The surface this nanobody covers on a bacterial molybdenum-pterin-binding protein is a patch of beta strands and loops, where charged side chains lie beside hydrophobic ones. Every structure and binding effect described here comes from computation, and none from measurement.

Target: MIEAKISFINSHEGINLIEFTNEIQKFYMLSLELDENIKIHQKVNLSFKSTECLIHKERLNTSFINEFYVKIEAIFQGKIITIVRVKNEFCIFEAQISTKAFNNLNLTTNECIYVYINPSSLFIKEYLC

Starting binder: QVQLVETGGGLVQPGGSLRLSCAASGFTFDVYAMGWARQVPGKGLEWVSYIGTLGKTRYQDSVKGRFTISRDNAKSTVYLQMNSLKPEDTAVYYCATLQYGYPGPVEFVSWGQGTQVTVSS

Backbone model:
Amino acid sequence: MIEAKISFINSHEGINLIEFTNEIQKFYMLSLELDENIKIHQKVNLSFKSTECLIHKERLNTSFINEFYVKIEAIFQGKIITIVRVKNEFCIFEAQISTKAFNNLNLTTNECIYVYINPSSLFIKEYLC
Amino acid sequence: QVQLVETGGGLVQPGGSLRLSCAASGFTFDVYAMGWARQVPGKGLEWVSYIGTLGKTRYQDSVKGRFTISRDNAKSTVYLQMNSLKPEDTAVYYCATLQYGYPGPVEFVSWGQGTQVTVSS
């Protein structure tokens, strides 16, 4: 989970792009609904499904505009699925990828990598005080 | 209009202290990261410190342990407490807003007019 504040709400024809700030960084969630608690200044915990991570060793210019620069803490390699646990100063989460993709990326523990999350995949897990 | 106004600069002896203040207006202060940069004579602009929207602080190595950044969201003000000042700290100090510039670099986006700090015997 990633702690953040809502910093901007851009709405057009029932489609909402919600901007969050976490320290110096911004994240974006695409939503078709606005909960009454979605207000500028509101603190939240953000989350996403571990299966929806795009992983790359180098920085990409991509439509998955939620970028996380993270260090690989642990790798749990299975026959078909590999789980990569990553962290930085602000977050810890797991990415679940195919073992074929894991091997192709040649990932190793303690390596710093980029993880990208689609705005449509980011969600508010809970509202904070 | 975004407005950042630095105060608290001046002349001080080596080893002395100064507290810079930056009064902000014209934007939603608590959802912006804030920072200090300085223009050192004969060098370019360099970052000094920043404070994030959740309170995380960072410092350039040369000021770590001597400078402390803080913010008061109720007063829309950011501070830089500068202790153990050295002649090398002589510069014009600027307050700024910051943001992560995906896909670009972290940027100082809006700037104040600056306040002169001179450390000399």

Numbering runs sequentially along each chain, without an antibody scheme. At the outset, the binder's CDR1 loop meets target Lys5, Ser7 and His41, CDR2 gathers around target Glu23, and CDR3 reaches from target Ile24 to Arg59. Each mutant is made from and compared with the reference, the best design so far.

What would you expect from Y50H and T53K together in CDR2?

Prediction: Expect much weaker binding. Binder Tyr50 rests on target Ile24, while Thr53 hydrogen-bonds to target Lys5, Thr21 and Glu23. The mutant has no reliable pose. A long lysine may crowd that network, but either swap could be responsible, and neither is kept.

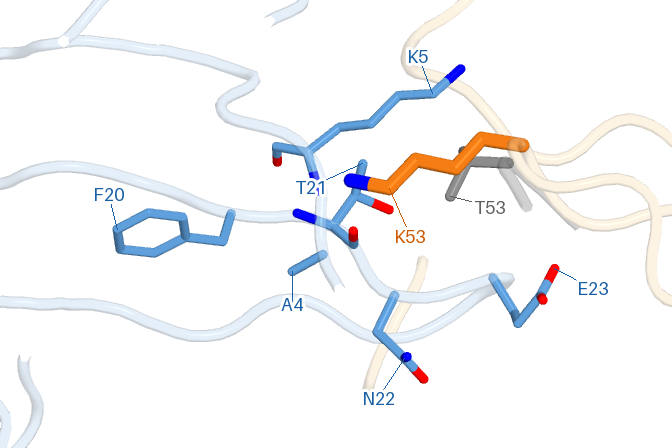
T53K overlaid on the reference pose near target Lys5, Thr21 and Glu23, with the old side chain gray, the new one orange and target residues blue. Dashes in these pictures mark polar contacts in a single prediction; the text follows the consensus of the predictions, so the two can differ.

Is D30Y, in CDR1, tolerated without loss of affinity?

Prediction: No, much affinity is lost. Binder Asp30 forms a salt bridge with target Lys5 and a hydrogen bond with His41. The mutant docks differently, its tyrosine only grazing target Lys26 and Tyr28. Lost charge or added bulk probably dislodges the loop, so Asp30 stays.

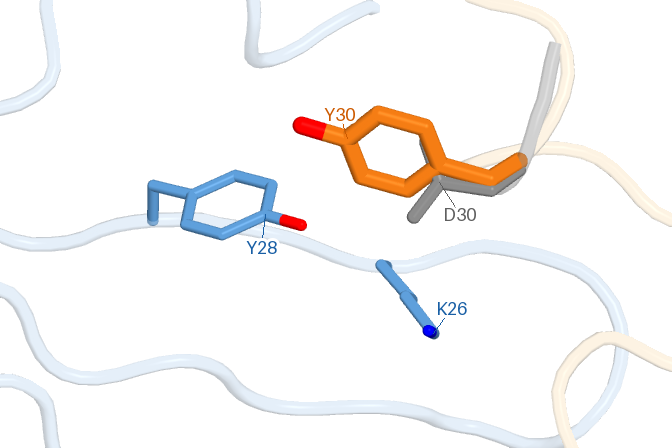
D30Y near target Lys26 and Tyr28, with the reference overlaid on the new pose.

Do L54Y in CDR2 and G104P and V106N in CDR3 improve or worsen binding?

Prediction: They worsen it greatly. Binder Leu54 lies against target Glu3, Lys5, Asn22 and Glu23, Gly104's backbone hydrogen-bonds to target Arg59, and Val106 touches target Ile24. The mutant cannot be placed confidently and is dropped. Proline restricts the backbone and asparagine makes a greasy contact polar, but no swap can be singled out.

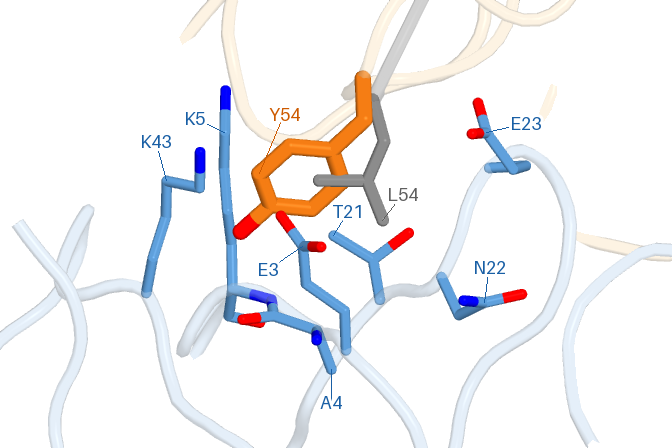
L54Y overlaid on the reference pose near target Glu3, Lys5, Glu23 and Lys43.

Does G52I, in CDR2, make the association less stable?

Prediction: Yes, far less stable. Binder Gly52 only brushes target Glu23, yet isoleucine leaves no dependable pose. Glycine, which stays, may provide the room or backbone shape its neighbours need to reach that glutamate.

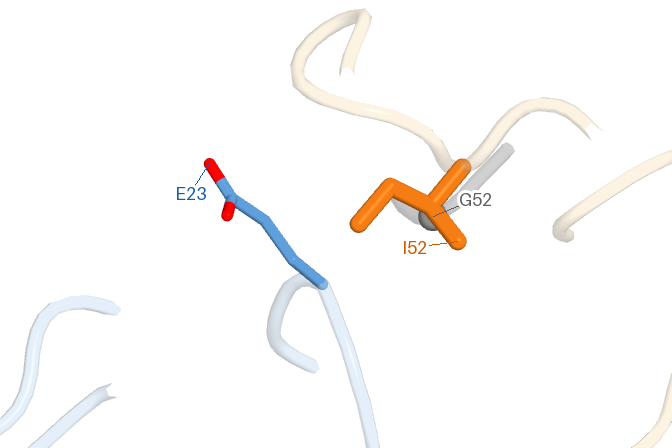
G52I beside target Glu23.

What should happen with Y50F in CDR2 plus G104D and P105D in CDR3?

Prediction: Weaker binding is likely. Phenylalanine keeps the contact with target Ile24. Binder Gly104 hydrogen-bonds to target Arg59 and Pro105 skims it, but neither aspartate finds a steady partner, despite that arginine's opposite charge. Binder Tyr100 and Tyr102 also lose hydrogen bonds to target Glu67 and Leu60, respectively. The reference stands.

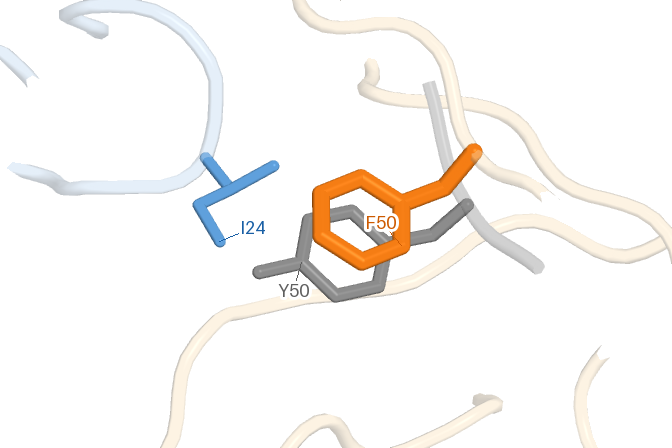
Y50F beside target Ile24.

Is L54I, in CDR2, tolerated without loss of affinity?

Prediction: No, affinity falls sharply. Leucine's fit against target Glu3, Lys5, Asn22 and Glu23 gives way to an uncertain pose. Isoleucine is equally large but branches nearer the backbone, so shape seems to be the problem. The swap is discarded.

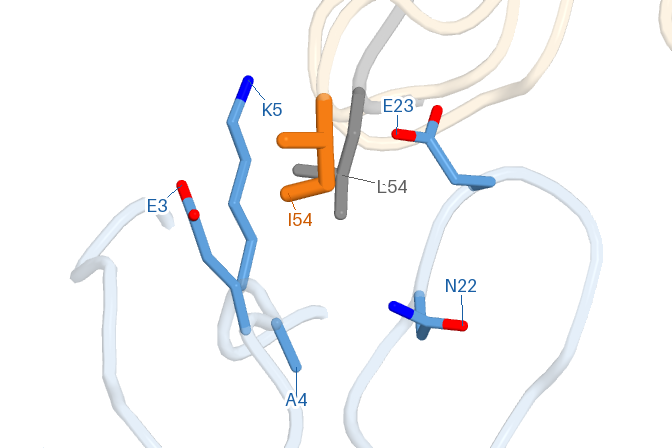
L54I among target Glu3, Ala4, Lys5, Asn22 and Glu23.

Can you tell whether Y50F alone improves or worsens binding?

Prediction: Neither; it looks neutral. Both rings rest on target Ile24, suggesting the hydroxyl is dispensable. The same hydrogen bonds to target Glu67 and Leu60 vanish as in the aspartate mutant, while binder Tyr102 gains contacts with target Arg59 and Tyr114. That earlier setback therefore points to one or both aspartates. The reference is unchanged.

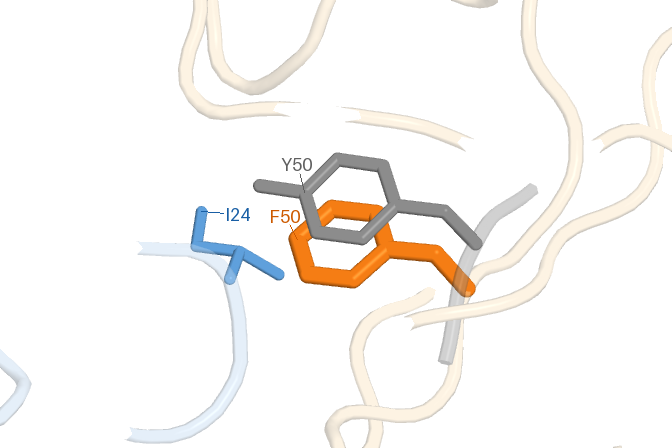
The lone Y50F swap next to target Ile24.

Do T28A in CDR1 and Y100L and P105S in CDR3 destabilize the association?

Prediction: No, stability is about the same. Binder Leu100 loses tyrosine's hydrogen bonds to target Arg59 and Glu67 but keeps the backbone pairing with Ile24, which may matter more. Binder Ala28 has less contact with target His41 than threonine does, and Ser105 loses proline's faint touch on target Arg59. None is carried forward.

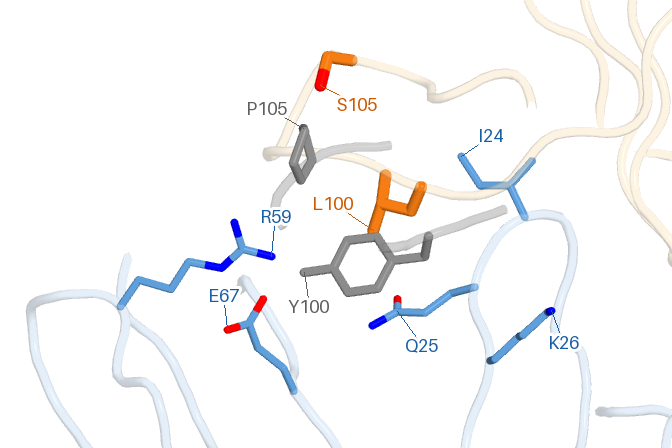
Y100L and P105S with target Ile24, Gln25, Arg59 and Glu67.

What would you expect from P103K and P105E in CDR3?

Prediction: Expect stronger binding, probably. Binder Pro103 contacts target Arg59 and Asn61, whereas Lys103 lies against target Tyr69. Glu105 has no lasting partner, and binder Lys56 gains a hydrogen bond to the backbone of target Glu89. Removing the prolines may let the loop settle differently, with lysine's long chain suiting an aromatic ring. Both swaps enter the reference, their separate effects unknown.

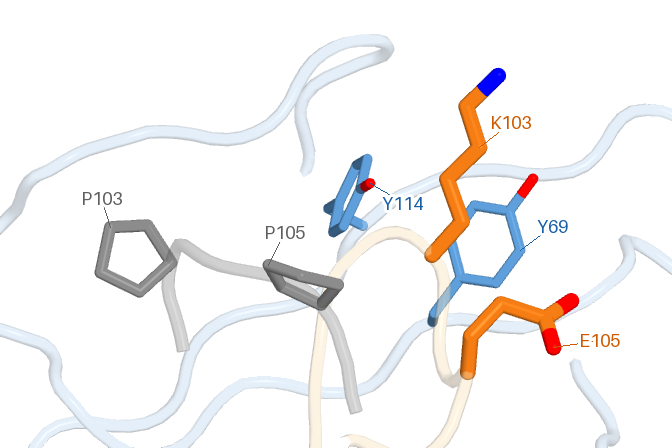
P103K and P105E with target Tyr69 and Tyr114, the previous binder overlaid on the new pose.

Are R58S in CDR2 and Y100R in CDR3 tolerated without loss of affinity?

Prediction: No, affinity is lost. Serine gives up binder Arg58's salt bridge to target Glu89. Arg100 keeps the backbone bond to target Ile24 and forms its own bridge to Glu89, but apparently the same charge delivered from another loop is no substitute. Both swaps are dropped.

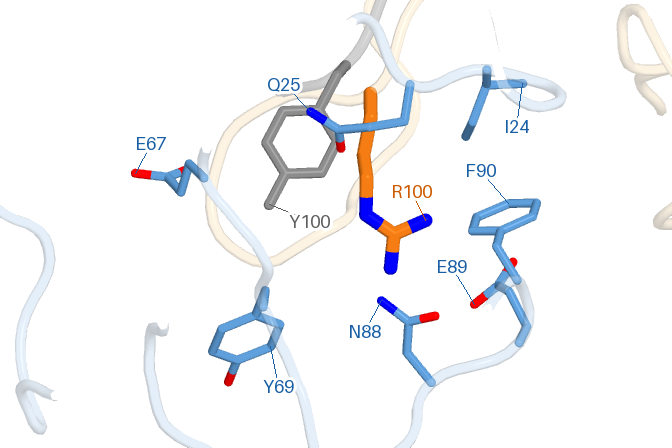
Y100R with target Ile24, Gln25, Glu89 and Phe90.

Do D30I in CDR1 and Y50I and R58H in CDR2 improve or worsen binding?

Prediction: They worsen it severely. The mutant removes the side chains that form salt bridges with target Lys5 and Glu89, along with the ring on Ile24, and no convincing pose emerges. Any of these losses could matter, and the reference holds.

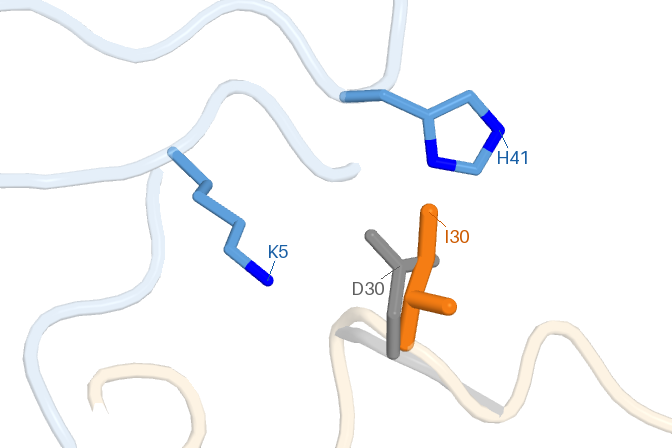
D30I overlaid on the reference pose near target Lys5 and His41.

Does T53S, in CDR2, make the association less stable?

Prediction: No, it becomes more stable. Serine gives up threonine's packing on target Thr21 and Glu23 but preserves the hydrogen bonds to both and to Lys5. Binder Val31 gains contacts with target Thr21 and His41, and binder Tyr32 with target Ser7. Shedding a methyl group may let CDR1 sit closer. Ser53 joins the reference.

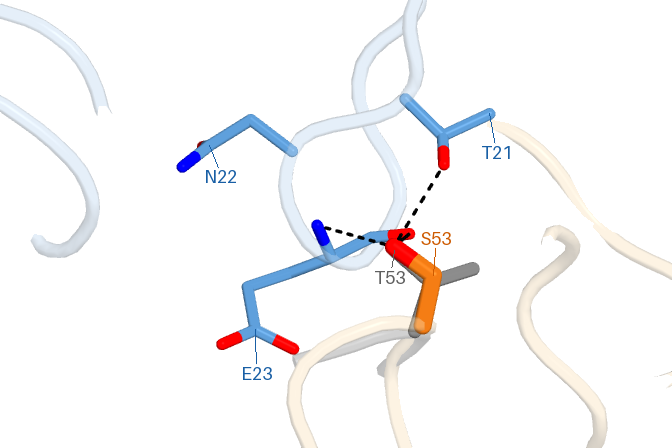
T53S beside target Thr21, Asn22 and Glu23.

What would you expect if Y50A were applied to CDR2?

Prediction: Expect far weaker binding. With binder Tyr50's ring gone from target Ile24, the mutant has no trustworthy pose and is set aside. Since phenylalanine is tolerated, the likely need is a broad hydrophobic surface that alanine cannot supply.

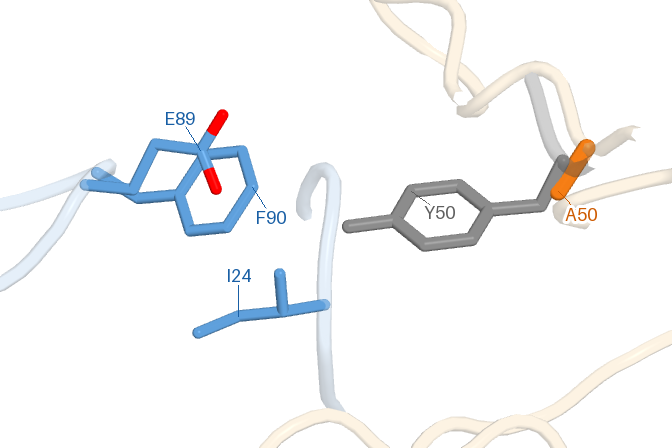
Y50A with target Ile24, Glu89 and Phe90.

Is V31N, in CDR1, tolerated without loss of affinity?

Prediction: No, the loss is large. Binder Val31 nestles among target Lys5, Ser7 and His41, its backbone bonded to Thr21. With asparagine, the binder's placement is uncertain. Even among polar neighbours, burying an amide without suitable partners can be costly, which may explain the result. Val31 stays.

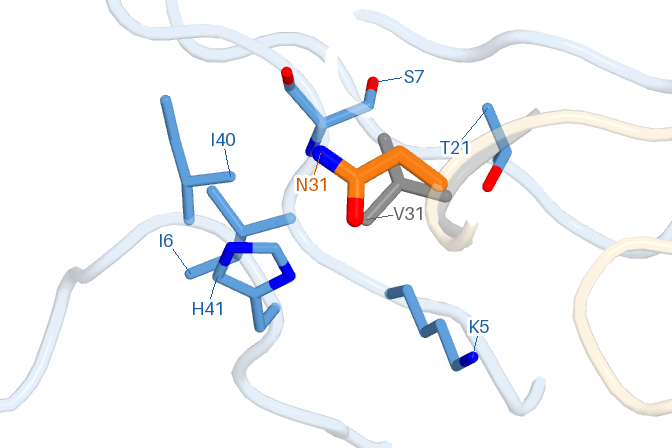
V31N overlaid on the reference pose near target Lys5, Ser7, Thr21 and His41.

Can you tell whether Y50W and L54F in CDR2, with Y100T in CDR3, improve or worsen binding?

Prediction: They improve it. Binder Trp50 extends beyond target Ile24 to Glu23 and Phe90, and Phe54 adds target Asn22 and Lys43 to leucine's contacts. Thr100 sheds tyrosine's packing but keeps the backbone pairing with target Ile24 and adds a hydrogen bond there. Binder Lys56 gains a salt bridge to target Glu89 and Gln99 a hydrogen bond to target Lys26, although Asp30 and Val31 lose hold of target Lys5. Broader aromatic packing plausibly helps, but the credit belongs to the set, which is kept.

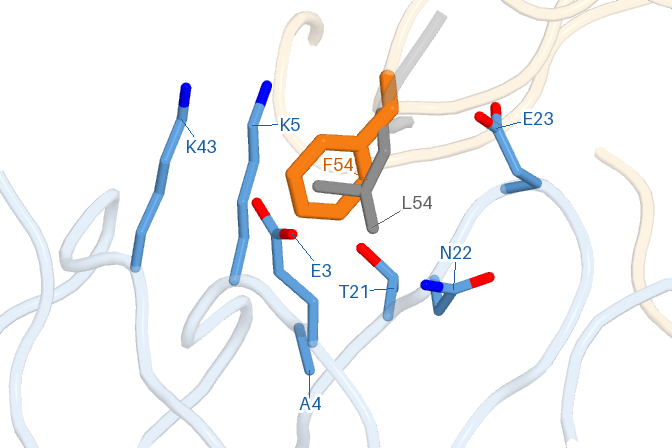
L54F among target Glu3, Lys5, Asn22, Glu23 and Lys43.

The best design overall thus carries Y50W, T53S, L54F, Y100T, P103K and P105E. It has a confidently modelled interface and is predicted to bind far better than the starting nanobody.

Final binder: QVQLVETGGGLVQPGGSLRLSCAASGFTFDVYAMGWARQVPGKGLEWVSWIGSFGKTRYQDSVKGRFTISRDNAKSTVYLQMNSLKPEDTAVYYCATLQTGYKGEVEFVSWGQGTQVTVSS

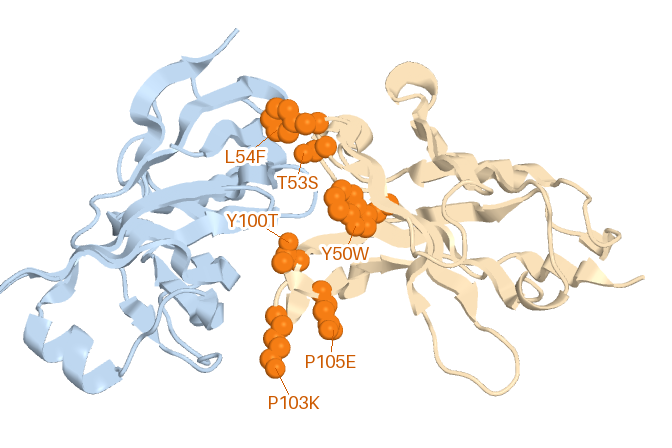
The final complex, with the target pale blue, the binder pale orange and side chains that differ from the start as orange spheres.

So what does this target want? The predictions favor a close grip on its Glu23 and Ile24, with backbone hydrogen bonds from binder positions 53 to 56 and 100. Around that grip, they favor a large aromatic ring at binder position 50, glycine at 52, a small hydroxyl side chain at 53, preferably serine, and leucine or phenylalanine at 54. Position 100 appears more permissive, keeping its backbone bond with varied side chains.

Farther out on the binder, they favor valine at 31 and aspartate at 30, which still hydrogen-bonds to target His41 after its salt bridge is gone. They also favor Lys56 and Arg58 facing target Glu89, and Lys103 against target Tyr69, introduced together with Glu105.

The clearest things to avoid, each predicted to be very costly alone, are tyrosine at binder position 30, asparagine at 31, alanine at 50 and isoleucine at 52 or 54. Lysine at 53 and replacements of Arg58 or Gly104 are also suspect, though they appear only alongside other swaps.